Point mutations in a nanobody designed against a Chloroflexota monooxygenase

The target was the antibiotic biosynthesis monooxygenase from a Chloroflexota bacterium, possibly a single domain of it.

Target sequence: MAAQIVRVWGGFGTNDGVDRYCLEHFSNSVLPHLRSIDGFVEVKVMTRQSLGETEVVVATTWDSIESVKAFAGDDYEKAVVEPIVGQLLSRFDDRVAHFRVAVAASRAAT

Starting nanobody, numbered sequentially along the chain: QVQLQESGGGLVQPGGSLRLSCAASGTIFSENAMGWYRQAPGKERELVASIDVEGLGMYAESVEGRFTISRDNVKNTLYLQMNSLKPEDTAMYYCRDFTTKSWGQGTQVTVSS

Predicted structure:
Amino acid sequence: MAAQIVRVWGGFGTNDGVDRYCLEHFSNSVLPHLRSIDGFVEVKVMTRQSLGETEVVVATTWDSIESVKAFAGDDYEKAVVEPIVGQLLSRFDDRVAHFRVAVAASRAAT
Amino acid sequence: QVQLQESGGGLVQPGGSLRLSCAASGTIFSENAMGWYRQAPGKERELVASIDVEGLGMYAESVEGRFTISRDNVKNTLYLQMNSLKPEDTAMYYCRDFTTKSWGQGTQVTVSS
């Protein structure tokens, strides 16, 4: 009944720093944490080149804002960032945007 | 004491395949995320693939679609299946345990016509 929520966080770093974030940090810490929360639906980690830097965007999908709060706490707009991230990325969001999903559509199931 | 031993490297022609193994001891292998790195002469080590505790493999763009990382928690062994090998894949390959931060000694992969 309630619309899903997408939580969007991002940062920038070198190719190596972003690779280590996505492959090492994400697999070792972020993904296990996300999977432990009831109401976590999916995550997409996306990258692109941006004027000599690599941008990373982490978009997590949740069943409800209450599920987001279970992950991020009552001040849910504060980013959940472990100290190692400061060693991997040159800058990143301290606050996180949340979007209510108004329309979702996909190609027909195959 | 954690020990990681790579094997399976060798000389192969472009387009060929190799399967690398990394035997782990001195740790609870099933609880650790793992990765494969490579280092060509004169270059820094680069991460090419990682795998989480549930077996989800993740890949650097340069190897995606050609390499497959996997784990056997009974044998405490990490694998890297490398297909469609290119000369650019020539490097010393290392496994790493992300929890203990341990490295193996490396195994050489050489792709040459």

All structures and binding effects reported here were predicted, and none was measured.

In the first trial, M58L sharply lowered predicted affinity relative to the starting design. M58, in the nanobody's CDR2, had rested against S27 in a helix of the target, whereas the leucine variant could not be placed on the target with confidence. Leucine is similarly hydrophobic but branched and less flexible, so the site may have depended on the reach and pliability of methionine. The starting design remained the incumbent, the best design so far.

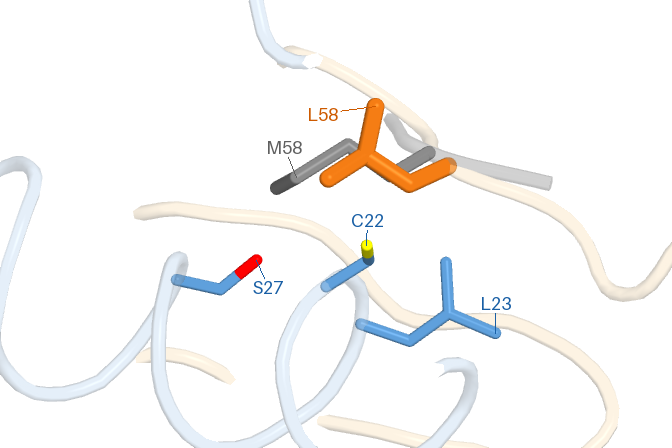
M58L near target residues C22, L23 and S27, with the old side chain in gray, the new one in orange and the target's residues in blue. Dashes in these pictures mark polar contacts in a single prediction; the text goes by what most predictions agree on, which may be fewer bonds.

Following T99I, the modelled complex was far less stable than the incumbent's. T99, in CDR3, had only grazed the target's N28, and the variant had no dependable binding mode. So light a contact did not explain so large a loss, although a wholly nonpolar side chain may have been ill suited to this edge of the interface. The mutation was dropped.

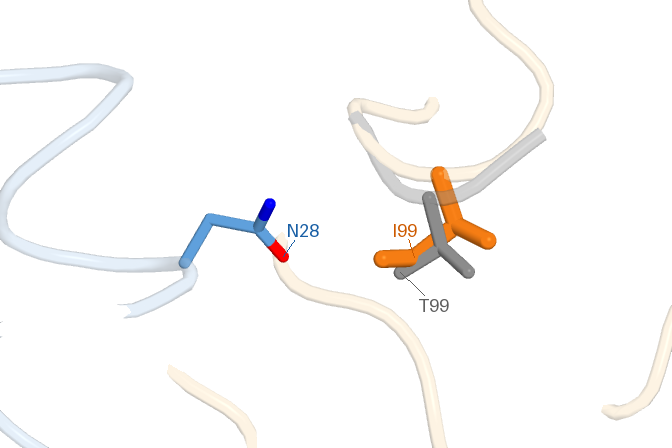
T99I beside target residue N28.

S50N, computed against the incumbent, was strongly negative for binding. The CDR2 serine had lain against the target's L23 and formed a hydrogen bond to its backbone; with asparagine, the position of the nanobody became uncertain. Asparagine can also donate hydrogen bonds, but its larger amide probably did not fit where a small hydroxyl had approached the helix so closely. S50 was retained.

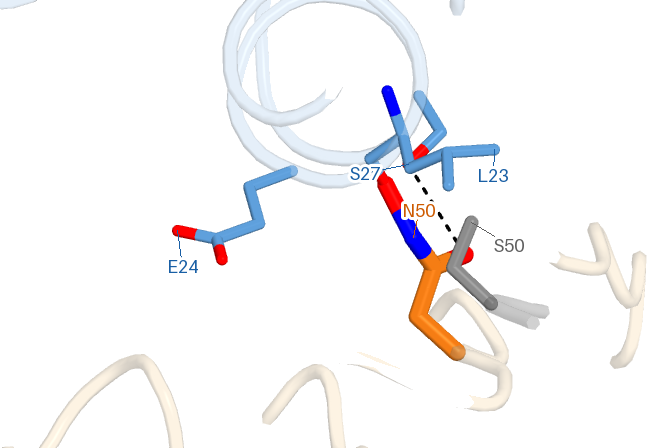
S50N with target residues L23, E24 and S27.

The D52Y variant's predicted affinity appeared far lower than the incumbent's. D52, also in CDR2, had contacted the target's S27 and formed a salt bridge with its R35. Tyrosine removed the negative charge and added a bulky ring, either of which could explain why no reliable complex emerged. The incumbent was unchanged.

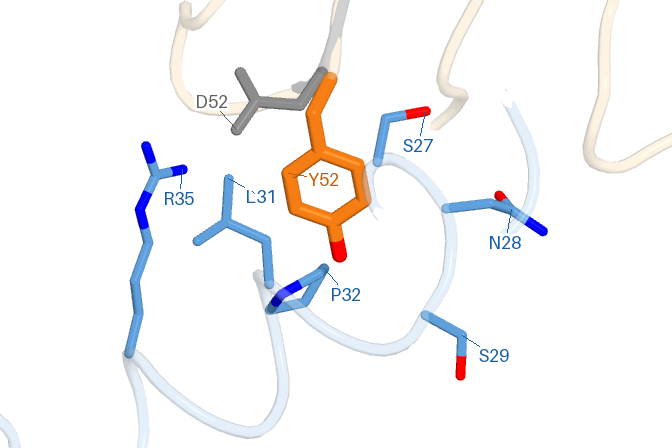
D52Y laid onto the earlier design's pose, among target residues including S27, L31 and R35.

The T99K variant was predicted to bind more strongly than the incumbent. Like the threonine before it, the lysine only brushed the target's N28, but elsewhere the nanobody's D52 gained a contact with the target's L31. The benefit may therefore have come from a small shift in how the nanobody sat, or from a positive charge near a helix bearing acidic residues, although K99 made no salt bridge. This variant became the incumbent.

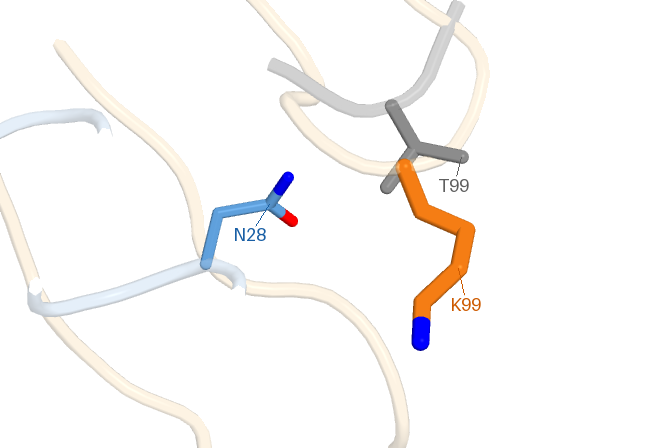
T99K beside target residue N28.

With E54K, the nanobody was expected to bind the target less readily. E54, in CDR2, had both touched the target's R35 and formed a salt bridge with it. Lysine preserved the contact but lost the bridge, and setting one positive charge beside another plausibly accounted for the decline. E54 was kept.

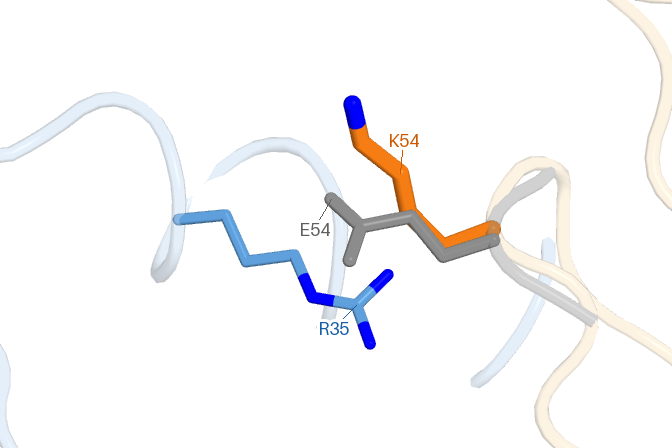
E54K beside target residue R35.

Predicted affinity rose with N32H. Neither asparagine nor histidine at this CDR1 position made a persistent contact with the target, so the contacts did not explain the gain. An indirect effect on the loop was possible, since the adjacent A33 lay in the interface. The mutation was carried forward, making T99K/N32H the incumbent.

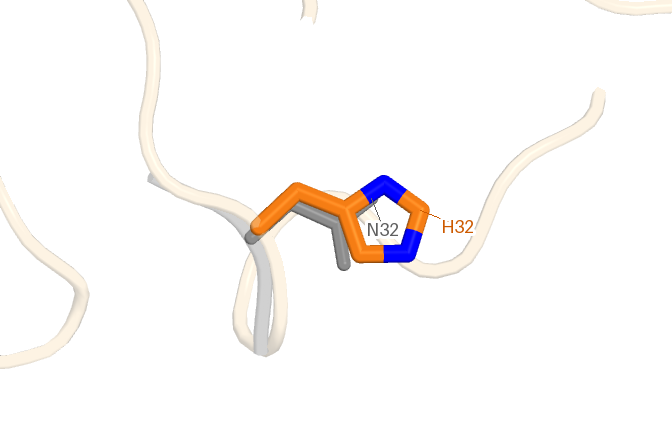
N32H, with no target residue close enough to be drawn.

When D52Y was introduced into this new incumbent, the modelled complex was far less stable. The aspartate had by then been in contact with the target's S27 and L31, in addition to its salt bridge with R35. Tyrosine again left the binding mode unresolved, which suggested that the mutations gained in CDR1 and CDR3 had not relieved the dependence on D52. The variant was discarded.

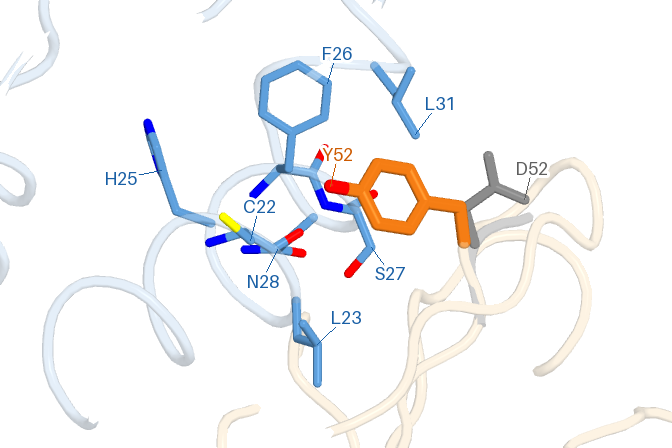
D52Y laid onto the earlier design's pose, among target residues including F26, S27, N28 and L31.

The computed effect of I51F on binding was strongly negative. I51, in CDR2, had made only glancing contact with the target's S27, yet the phenylalanine variant could not be positioned reliably. In nanobodies this side chain usually points into the body of the domain, so a larger ring may have displaced its neighbours S50 and D52, both of which engaged the target. I51 was retained.

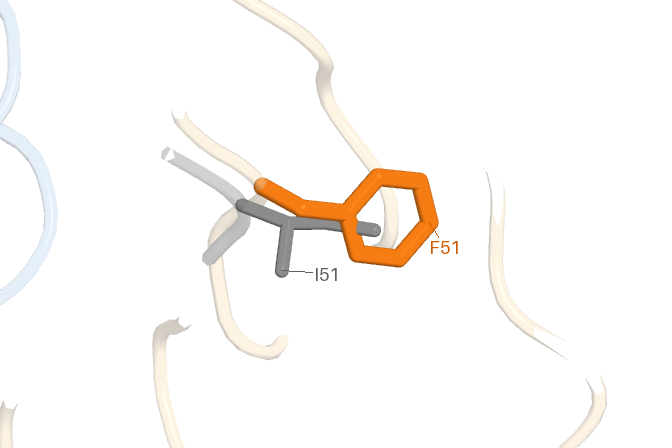
I51F, with no target residue near enough to be drawn.

The R96K variant seemed, in the prediction, to have higher affinity than the incumbent. At the base of CDR3, arginine had formed a salt bridge with the target's E24, and lysine formed one with the same partner. The charge pairing thus did not distinguish them, though the more compact ammonium group may have fitted better beside E24, which the nanobody's Y37 and F98 also contacted. T99K/N32H/R96K became the incumbent.

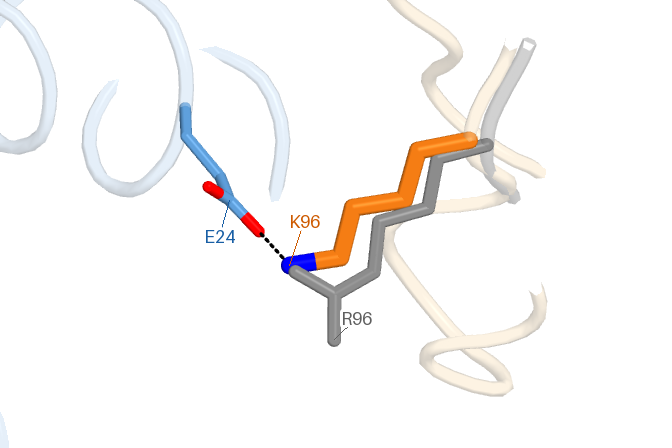
R96K beside target residue E24.

The reversion K99T was predicted to bind less strongly than the incumbent. Threonine skimmed the target's N28 much as lysine had, but the nanobody's A33 lost its own contact with N28. As in the forward mutation, the visible change lay elsewhere in the interface, consistent with an indirect influence of position 99 on the fit. K99 was kept.

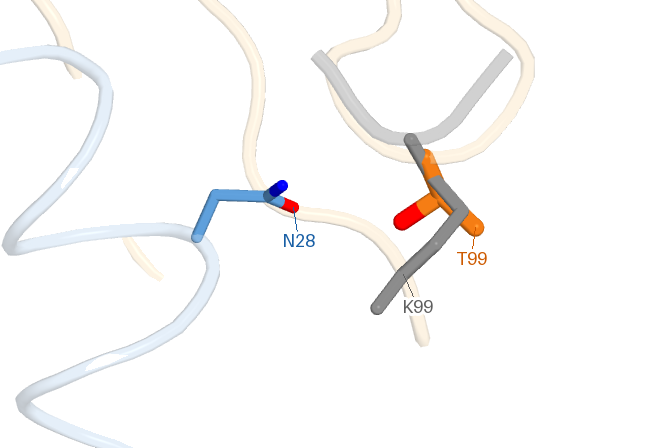
K99T beside target residue N28.

Carrying D52N, the nanobody was expected to bind the target much less readily. The aspartate's contacts with the target's S27 and L31, and its salt bridge with R35, gave way to a complex that could not be modelled with confidence. Because asparagine is nearly the same size as aspartate but neutral, this trial pointed to the charge itself, whose loss was common to both substitutions at this position. D52 stayed in place.

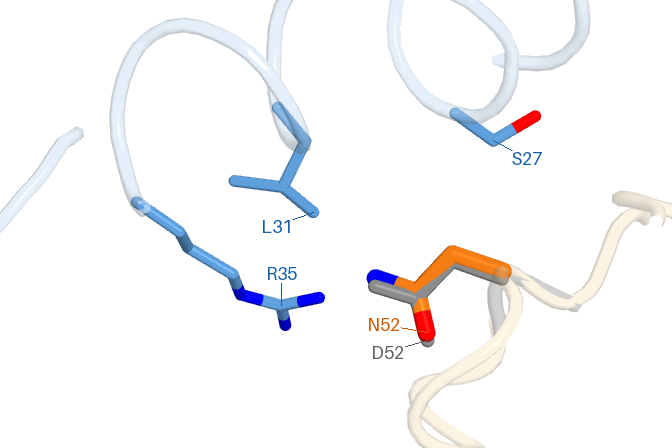
D52N laid onto the earlier design's pose, with target residues S27, L31 and R35.

Predicted affinity fell with K99S. Serine, like lysine, had only a marginal contact with the target's N28, so the contacts offered no explanation. Lysine had now been favored over both serine and threonine, and isoleucine had fared far worse than threonine. This suggested that length or positive charge was useful here and that polarity alone was not enough. The incumbent stood.

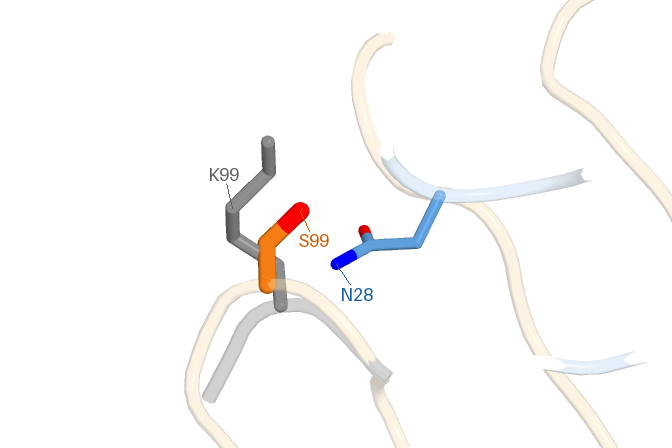
K99S beside target residue N28.

Following Y59I, the modelled complex was about as stable as the incumbent's. Both side chains, at the far end of CDR2, lay just within reach of the target's L23. The aromatic ring and hydroxyl therefore appeared to contribute little, in contrast to the sensitive M58 next door. With no clear gain, the mutation was not carried forward.

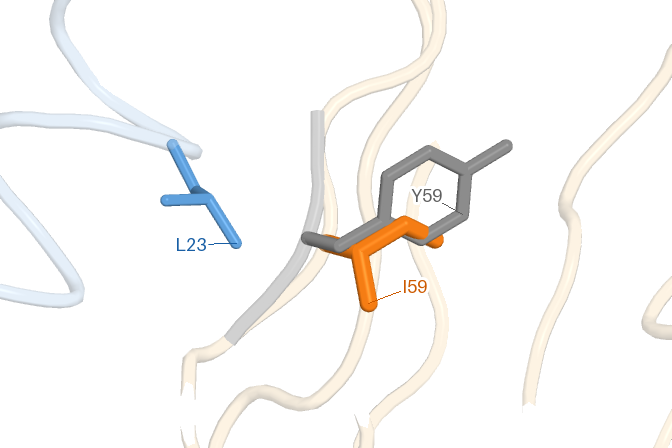
Y59I near target residue L23.

Compared with the incumbent, F98R was computed to be highly unfavorable for binding. The CDR3 phenylalanine had lain across the target's E24 and N28, which occupied successive turns of the helix, and the arginine variant found no well-defined placement. Although arginine could in principle pair with E24, the nanobody's K96 already did so, and a flexible charged chain was probably a poor substitute for a broad, flat ring. F98 was retained.

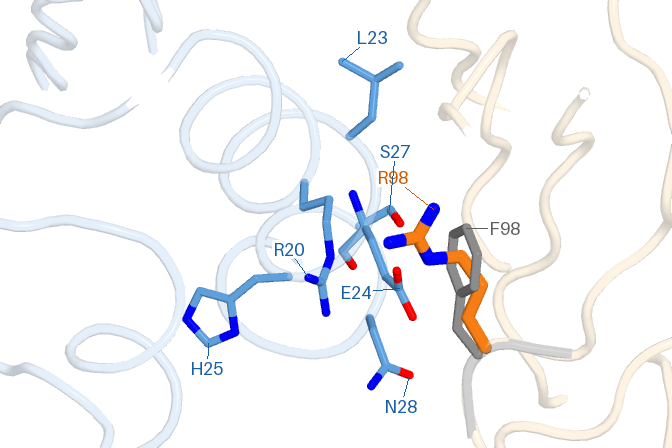
F98R laid onto the earlier design's pose, among target residues including R20, E24 and N28.

The modelled affinity of the L56W variant appeared far below the incumbent's. L56, in CDR2, had lightly touched the target's L31 and R35, while tryptophan gave no trustworthy complex. The large indole may have crowded the region where the nanobody's D52 met those same residues, or distorted the loop. The mutation was dropped.

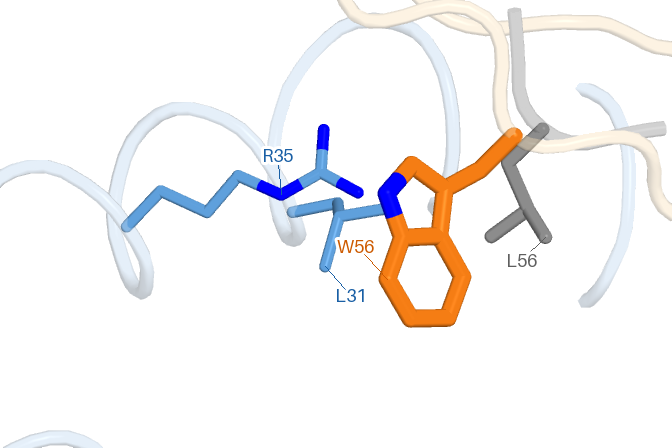
L56W with target residues L31 and R35.

The M58V variant was predicted to bind less strongly than the incumbent. Methionine had by this stage spanned the target's L23 and S27, whereas the shorter valine kept L23 but no longer reached S27. Together with M58L, this suggested a preference for a long, unbranched chain. Length alone could not account for both results, since leucine had caused the larger loss, albeit in a different background. M58 was kept.

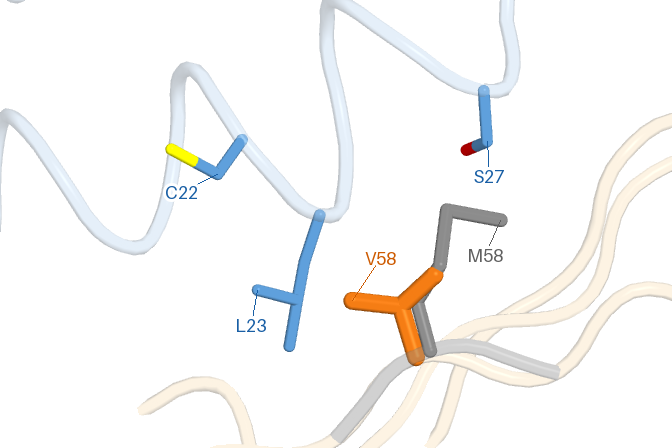
M58V with target residues C22, L23 and S27.

With A33T, the nanobody was expected to bind the target far less readily. Threonine at this CDR1 position preserved alanine's contacts with the target's S27 and N28, but the nanobody's D52 lost its contact with S27. The added bulk probably held the nanobody slightly away from the helix, at a point with room for little more than a methyl group. The incumbent was unchanged.

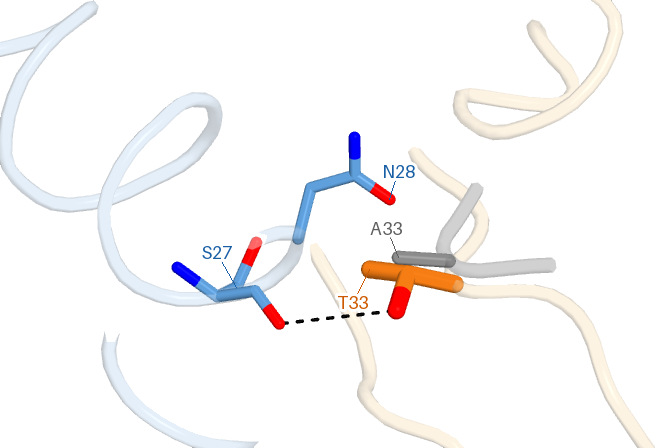
A33T with target residues S27 and N28.

The best design overall was therefore N32H/R96K/T99K. It was predicted to bind far better than the starting nanobody, and its interface was modelled with confidence.

Final sequence: QVQLQESGGGLVQPGGSLRLSCAASGTIFSEHAMGWYRQAPGKERELVASIDVEGLGMYAESVEGRFTISRDNVKNTLYLQMNSLKPEDTAMYYCKDFKTKSWGQGTQVTVSS

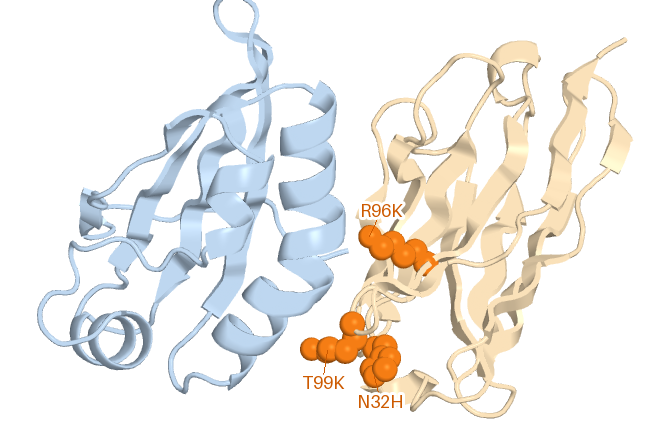
The whole final complex, with the target in pale blue, the nanobody in pale orange and the side chains that differ from the start as orange spheres.

Taken together, the predictions favored a binder that lay closely along the target's helical surface at L23, E24, S27, N28, L31 and R35, with an opposite charge facing each of E24 and R35. The target's E24 was best served by lysine at nanobody position 96, alongside a hydrogen bond from the framework residue Y37. Its R35 called for aspartate at position 52 and preferred glutamate to lysine at 54, although E54 touched R35 without a salt bridge in the final model. Between these charges, the nanobody needed small side chains at A33 and S50, a flexible methionine at 58 and the ring of F98, while the framework residue L47, never varied, rested against the target's L23 and E24. At the margins, H32 and K99 were favored for reasons that remained uncertain, and position 59 tolerated isoleucine. The predictions argued against added bulk at nanobody positions 33, 50, 51 and 56, branched side chains at 58, arginine at 98, isoleucine at 99 and any loss of the negative charge at 52.